Interviewer: The target is the carboxypeptidase regulatory-like domain-containing protein from Salinivirga cyanobacteriivorans, with this sequence: MCFMKNLLKIIISLSTITFVACESQKHISVTVIDEVTRQPLDSVFVQVDAGKNGVYDKNSDDGFTDESGKYETHMMIGCSFGCYDIRMTYTKPGYEKLIQLNNTIDTISLNKK

The starting antibody Fv is: VH: QVQLQQSDAELVKPGASVKISCKASGYTSTSFRIHWAKQKPEQGLEWIGYIKSAFGEIKYNEKFKGKATLTADKSSSTAYMQLNSLTSEDSAVYFCKRNSIGHWGQGTTLTVSS VL: DIQMTQSPASLSVSVGETVTITCRASENIKNYLAWYQQKQGKSPQLLVYAAEELADGVPSRFSGSGSGTQYSLKINSLQSEDFGSYYCQHQSNGIFTFGGGTRLEIK

Designer: All structures and binding outcomes here are computed predictions, not assay measurements.

Interviewer: Numbering each chain sequentially, what does heavy-chain Lys52 to Leu, in CDR-H2, do?

Designer: It lowers predicted affinity. Lysine forms a salt bridge with target Asp61 and hydrogen bonds to Thr73 and the His74 backbone, none of which nonpolar leucine can supply. The starting design remains the parent, our best so far.

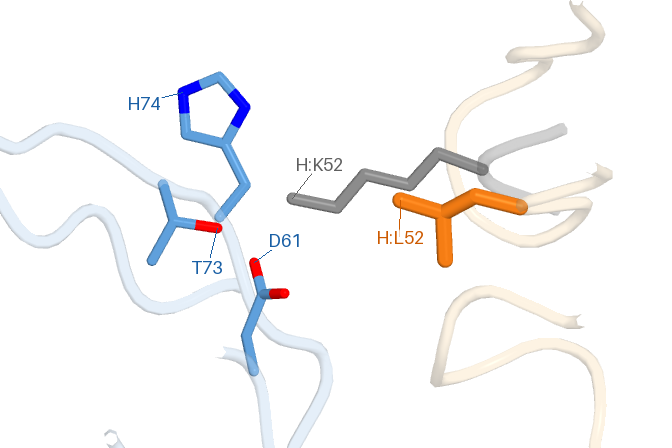
Heavy-chain Lys52 to Leu, with the old side chain gray, the new one orange, and target Asp61, Thr73 and His74 blue. These views use one predicted model apiece and draw its polar contacts as dashes; a bond that most other predictions lack is treated as absent in the text.

Interviewer: And light-chain Glu53 to Thr, in CDR-L2?

Designer: Predicted affinity is about the same, so the parent stays. Threonine still rests against target Thr91, and the lost salt bridge to Lys97 appears dispensable.

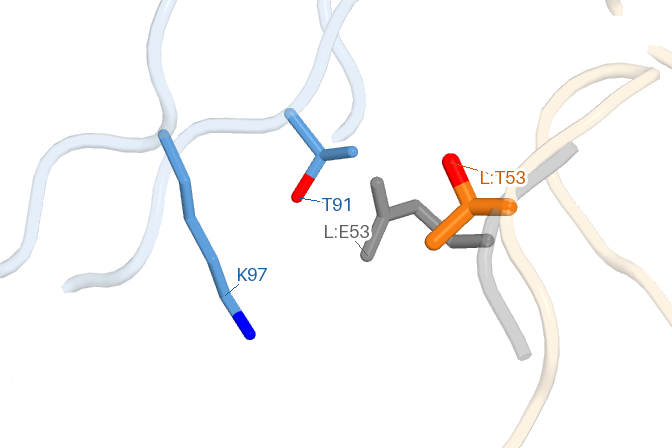
Light-chain Glu53 to Thr, with target Thr91 and Lys97.

Interviewer: What about heavy-chain Arg98 to Phe, in CDR-H3?

Designer: Predicted affinity holds level, and the swap is left out. Arginine hydrogen bonds to target Ser60 while phenylalanine only grazes it, suggesting that bond matters little.

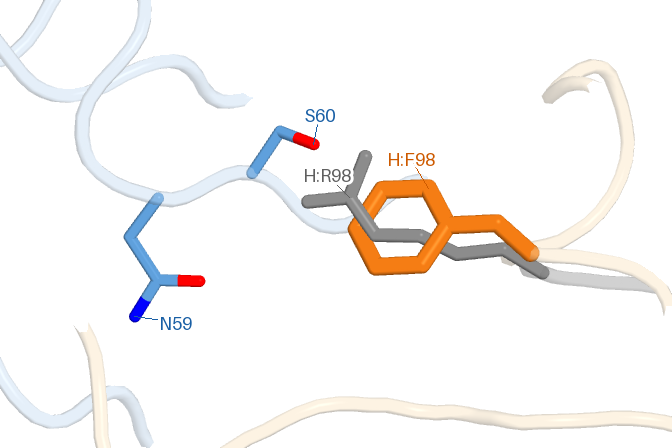
Heavy-chain Arg98 to Phe, with target Asn59 and Ser60.

Interviewer: How does light-chain Glu52 to Ser, in CDR-L2, fare?

Designer: It roughly matches the parent in predicted affinity. The shorter serine gives up most of the contact with target Pro93 at no apparent cost.

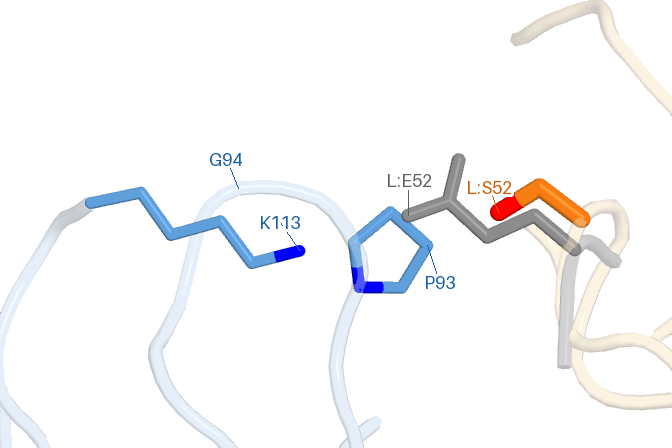
Light-chain Glu52 to Ser, with target Pro93, Gly94 and Lys113.

Interviewer: And light-chain Tyr49 to Lys, in the framework?

Designer: Predicted affinity is far lower. Lysine keeps a hydrogen bond to target Gln47 but loses the ring's packing against Phe45 and Gln47, which is probably what matters here. Heavy-chain Ser100 also comes away from target Phe45.

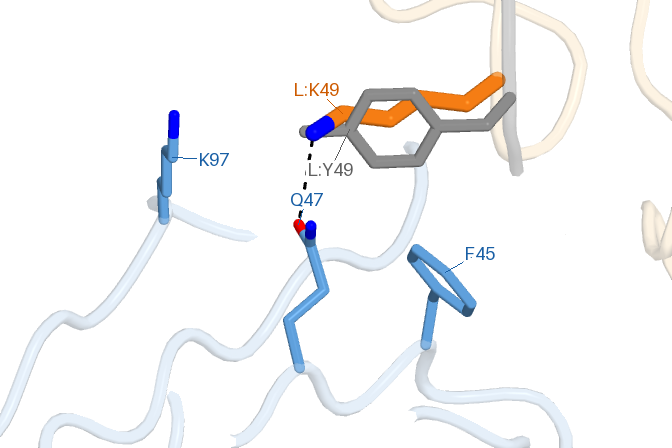
Light-chain Tyr49 to Lys, with target Phe45, Gln47 and Lys97.

Interviewer: What comes of light-chain Ser92 to Arg, in CDR-L3?

Designer: Predicted affinity is higher, making this the new parent. Neither residue contacts the target consistently, so direct contacts don't explain the gain. Elsewhere, heavy-chain Thr30 gains packing and a hydrogen bond with target Glu23, but it does so in the neutral heavy-chain Arg98 to Phe trial too.

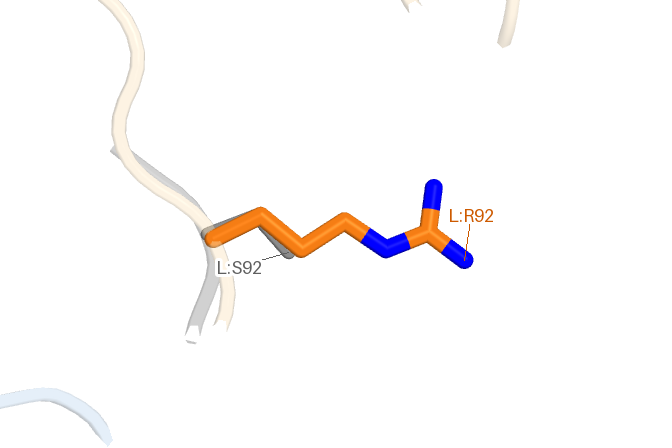
Light-chain Ser92 to Arg, with no target residue close enough to draw.

Interviewer: And light-chain Gly94 to Asn, in the same loop?

Designer: That gives higher predicted affinity and joins the parent. Glycine has no lasting target contact, and asparagine only brushes target Asp62. It might steady the loop, being less flexible, but the contacts leave the cause open.

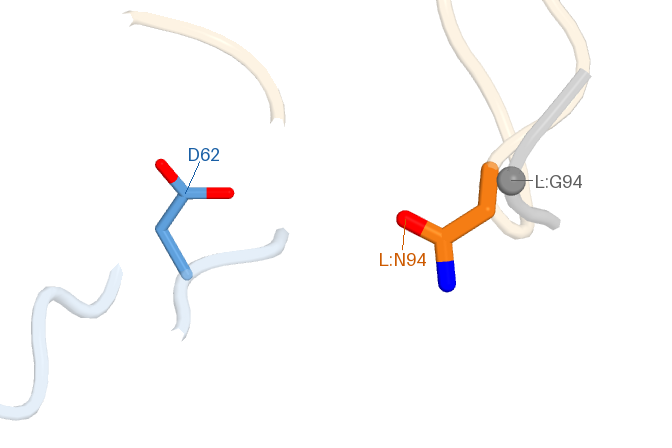
Light-chain Gly94 to Asn, with target Asp62.

Interviewer: What does light-chain Tyr49 to Trp do?

Designer: Predicted affinity comes out lower. Tryptophan still lies against target Phe45 and reaches Thr91, but other binder residues lose packing with target Gln47, Phe64 and Pro93. The larger ring may displace its neighbours.

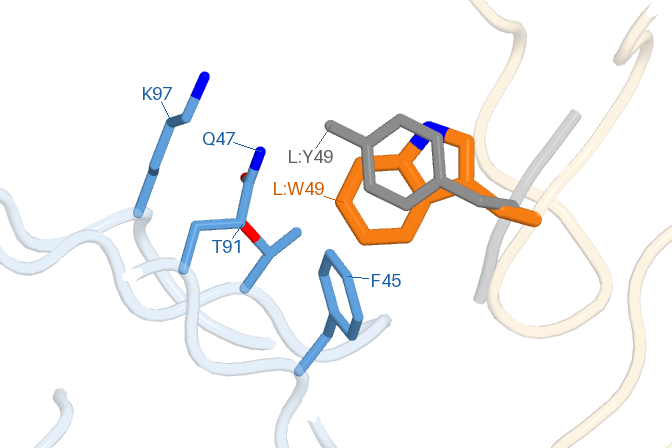
Light-chain Tyr49 to Trp, with target Phe45, Gln47, Thr91 and Lys97.

Interviewer: And light-chain Asn31 to Trp, in CDR-L1?

Designer: There is little change in predicted affinity, so asparagine stays. Both sit against target Pro93, and losing asparagine's hydrogen bond to the target's Ser43 backbone seems tolerable.

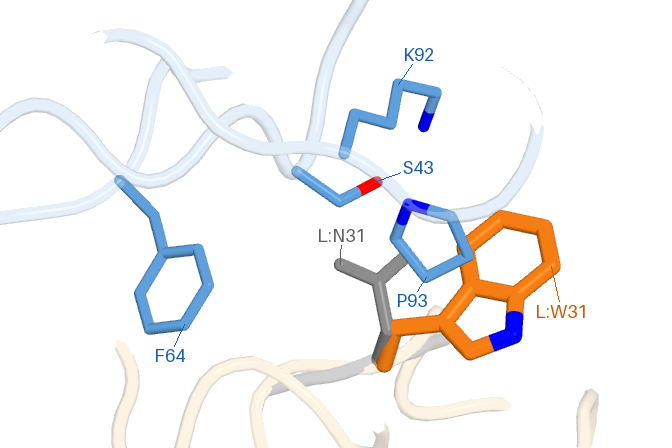
Light-chain Asn31 to Trp, with target Ser43, Phe64, Lys92 and Pro93.

Interviewer: How about heavy-chain Asn99 to Gly, in CDR-H3?

Designer: The result is much lower predicted affinity. Asparagine hydrogen bonds to the side chain and backbone of target Ser60 and nestles against Asp62. Glycine, with no side chain, merely skims Asp62 and may also loosen the loop.

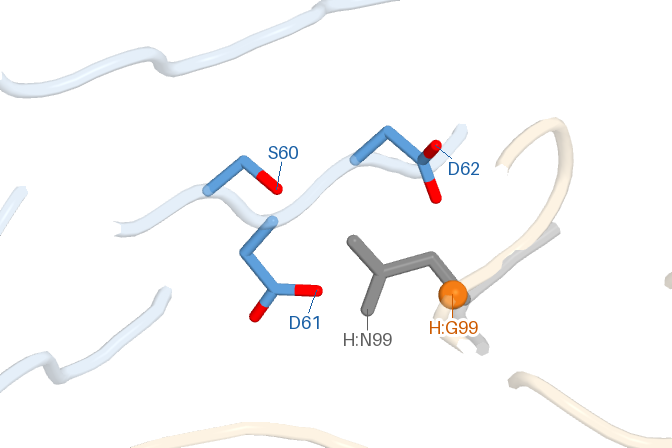
Heavy-chain Asn99 to Gly, with target Ser60, Asp61 and Asp62.

Interviewer: And next door, heavy-chain Arg98 to Asn?

Designer: Predicted affinity is essentially unchanged. Arginine's hydrogen bonds to target Asn59 and Ser60 disappear, while heavy-chain Thr28 gains bonds to target Lys58 and Tyr84, perhaps compensating. The parent keeps arginine.

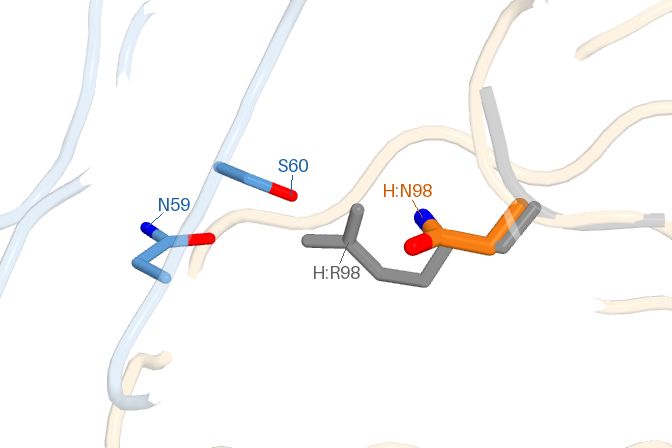
Heavy-chain Arg98 to Asn, with target Asn59 and Ser60.

Interviewer: What happens with heavy-chain Arg33 to Asn, in CDR-H1?

Designer: Predicted affinity is lower. The salt bridge to target Asp61 becomes a hydrogen bond, and heavy-chain Phe55 and Asn99 lose some packing. This acidic patch probably prefers a positive partner.

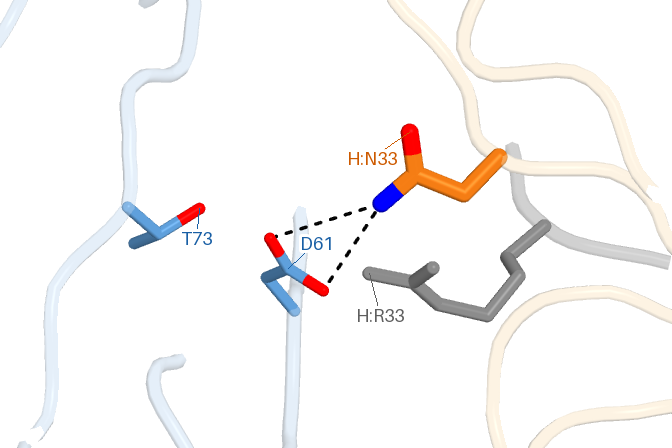
Heavy-chain Arg33 to Asn, with target Asp61 and Thr73.

Interviewer: And heavy-chain Thr30 to Asn, in that loop?

Designer: This swap lowers predicted affinity. Threonine lies against target Glu23 and hydrogen bonds to it through side chain and backbone. Asparagine holds no stable contact, so polarity alone seems insufficient.

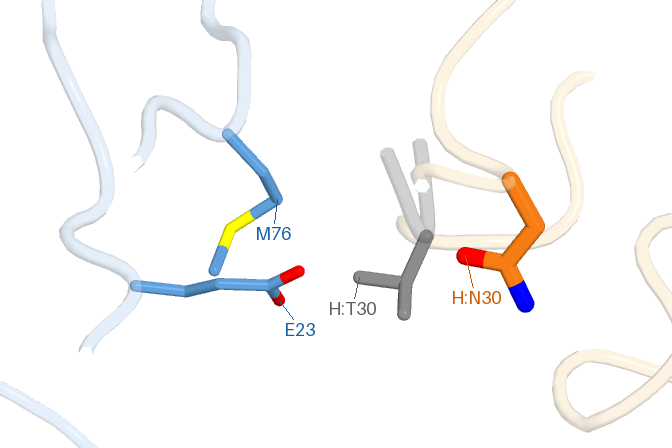
Heavy-chain Thr30 to Asn, with target Glu23 and Met76.

Interviewer: What about light-chain Lys30 to Ala, in CDR-L1?

Designer: Predicted affinity is lower than the parent's. The likely cause is the lost salt bridge to target Asp42, since the small, uncharged alanine offers only a faint contact with Pro93.

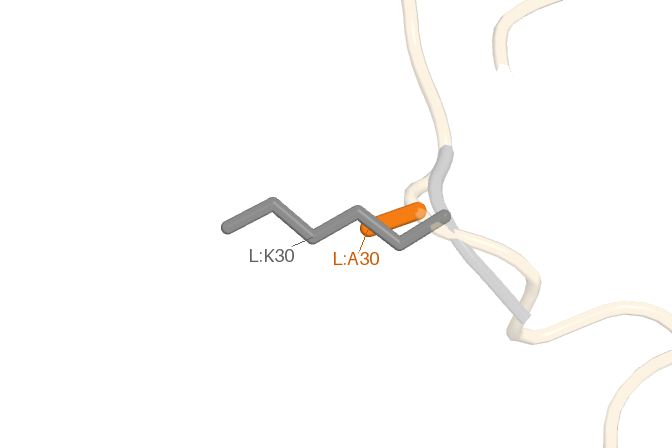
Light-chain Lys30 to Ala, with the old binder laid onto the new pose and no target residue close enough to draw.

Interviewer: And light-chain Tyr32 to Arg, also in CDR-L1?

Designer: Predicted affinity is higher, and the swap is carried forward. Arginine preserves the packing against target Ser43 and Phe64, and trades hydrogen bonds to the Ser43 and Thr65 backbones for one to the Ser43 side chain. Its charge may suit nearby target Asp42, though no salt bridge between them appears.

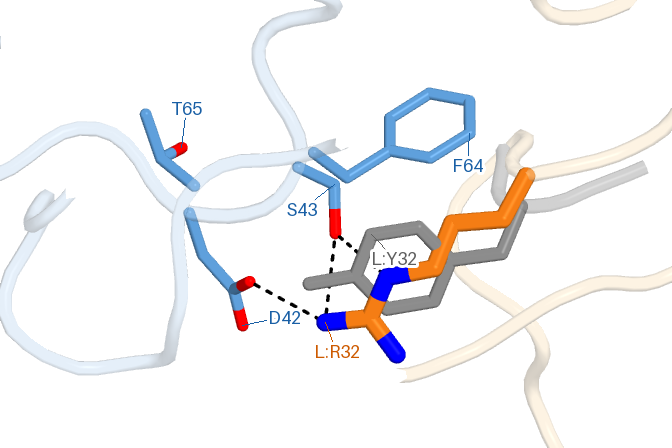
Light-chain Tyr32 to Arg, with target Asp42, Ser43, Phe64 and Thr65.

Interviewer: How does heavy-chain Phe55 to Tyr, in CDR-H2, compare?

Designer: Predicted affinity is about equal, so phenylalanine stays. Both rings meet target Gln25 and His74. Tyrosine exchanges packing against target Met75 and Met76 for a hydrogen bond to the Met75 backbone, apparently an even trade.

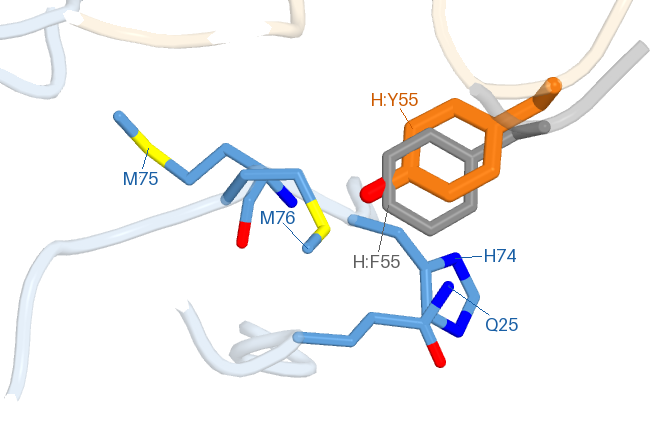
Heavy-chain Phe55 to Tyr, with target Gln25, His74, Met75 and Met76.

Interviewer: And light-chain Glu52 to Asp?

Designer: Predicted affinity hardly moves, and the parent stands. Aspartate keeps both the charge and the contact with target Pro93.

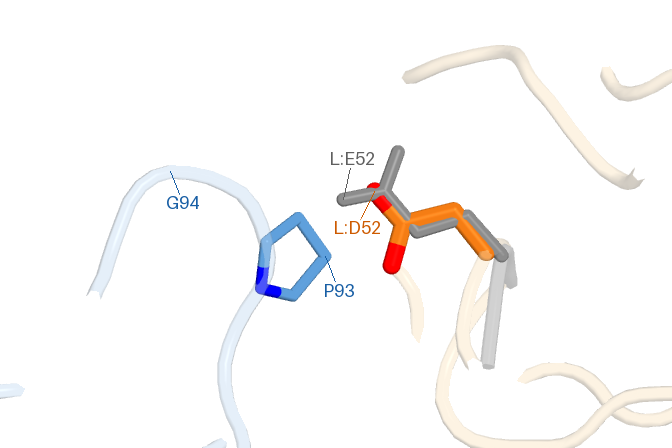
Light-chain Glu52 to Asp, with target Pro93 and Gly94.

Interviewer: What does heavy-chain Arg33 to Lys give?

Designer: Similar predicted affinity, so arginine stays. Lysine retains the salt bridge to target Asp61 and adds a hydrogen bond to the Asp62 backbone, supporting the idea that charge matters here. A salt bridge that the parent by now makes between light-chain Arg92 and target Glu67 is lost.

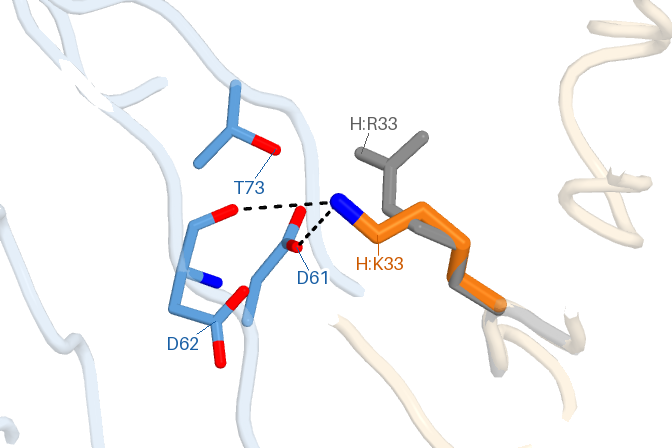
Heavy-chain Arg33 to Lys, with target Asp61, Asp62 and Thr73.

Interviewer: Which design is best overall?

Designer: The one combining light-chain Ser92 to Arg, Gly94 to Asn and Tyr32 to Arg. Its predicted affinity is far higher than the starting design's, and its interface is modelled with confidence. Its sequence is: VH: QVQLQQSDAELVKPGASVKISCKASGYTSTSFRIHWAKQKPEQGLEWIGYIKSAFGEIKYNEKFKGKATLTADKSSSTAYMQLNSLTSEDSAVYFCKRNSIGHWGQGTTLTVSS VL: DIQMTQSPASLSVSVGETVTITCRASENIKNRLAWYQQKQGKSPQLLVYAAEELADGVPSRFSGSGSGTQYSLKINSLQSEDFGSYYCQHQRNNIFTFGGGTRLEIK

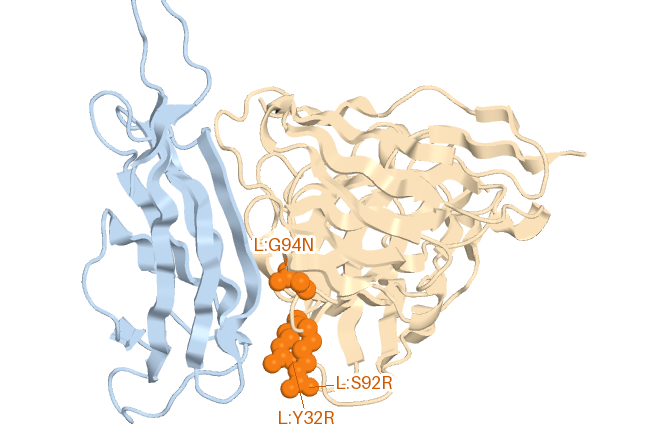
The final complex, with the target pale blue, the binder pale orange and side chains that differ from the start as orange spheres.

Interviewer: So what does this target want from a binder?

Designer: The predictions favor positive side chains facing its acidic residues: lysine at heavy-chain 52 and arginine or lysine at heavy-chain 33 for target Asp61, and lysine at light-chain 30 for target Asp42. They favor arginine at light-chain 32 against target Ser43 and Phe64, along with light-chain Arg92 and Asn94, whose roles are less clear.

Fit appears to count too. Heavy-chain Asn99 and Thr30 supply compact hydrogen-bonding groups for target Ser60 and Glu23, respectively, and light-chain Tyr49 offers a suitably sized ring to target Phe45. Heavy-chain 55 and 98 and light-chain 31, 52 and 53 tolerate the swaps tried without a predicted gain.

The predictions argue against neutralizing the partners of target Asp61 and Asp42, enlarging light-chain Tyr49 to tryptophan, or putting asparagine at heavy-chain 30. They argue most strongly against lysine at light-chain 49 and glycine at heavy-chain 99.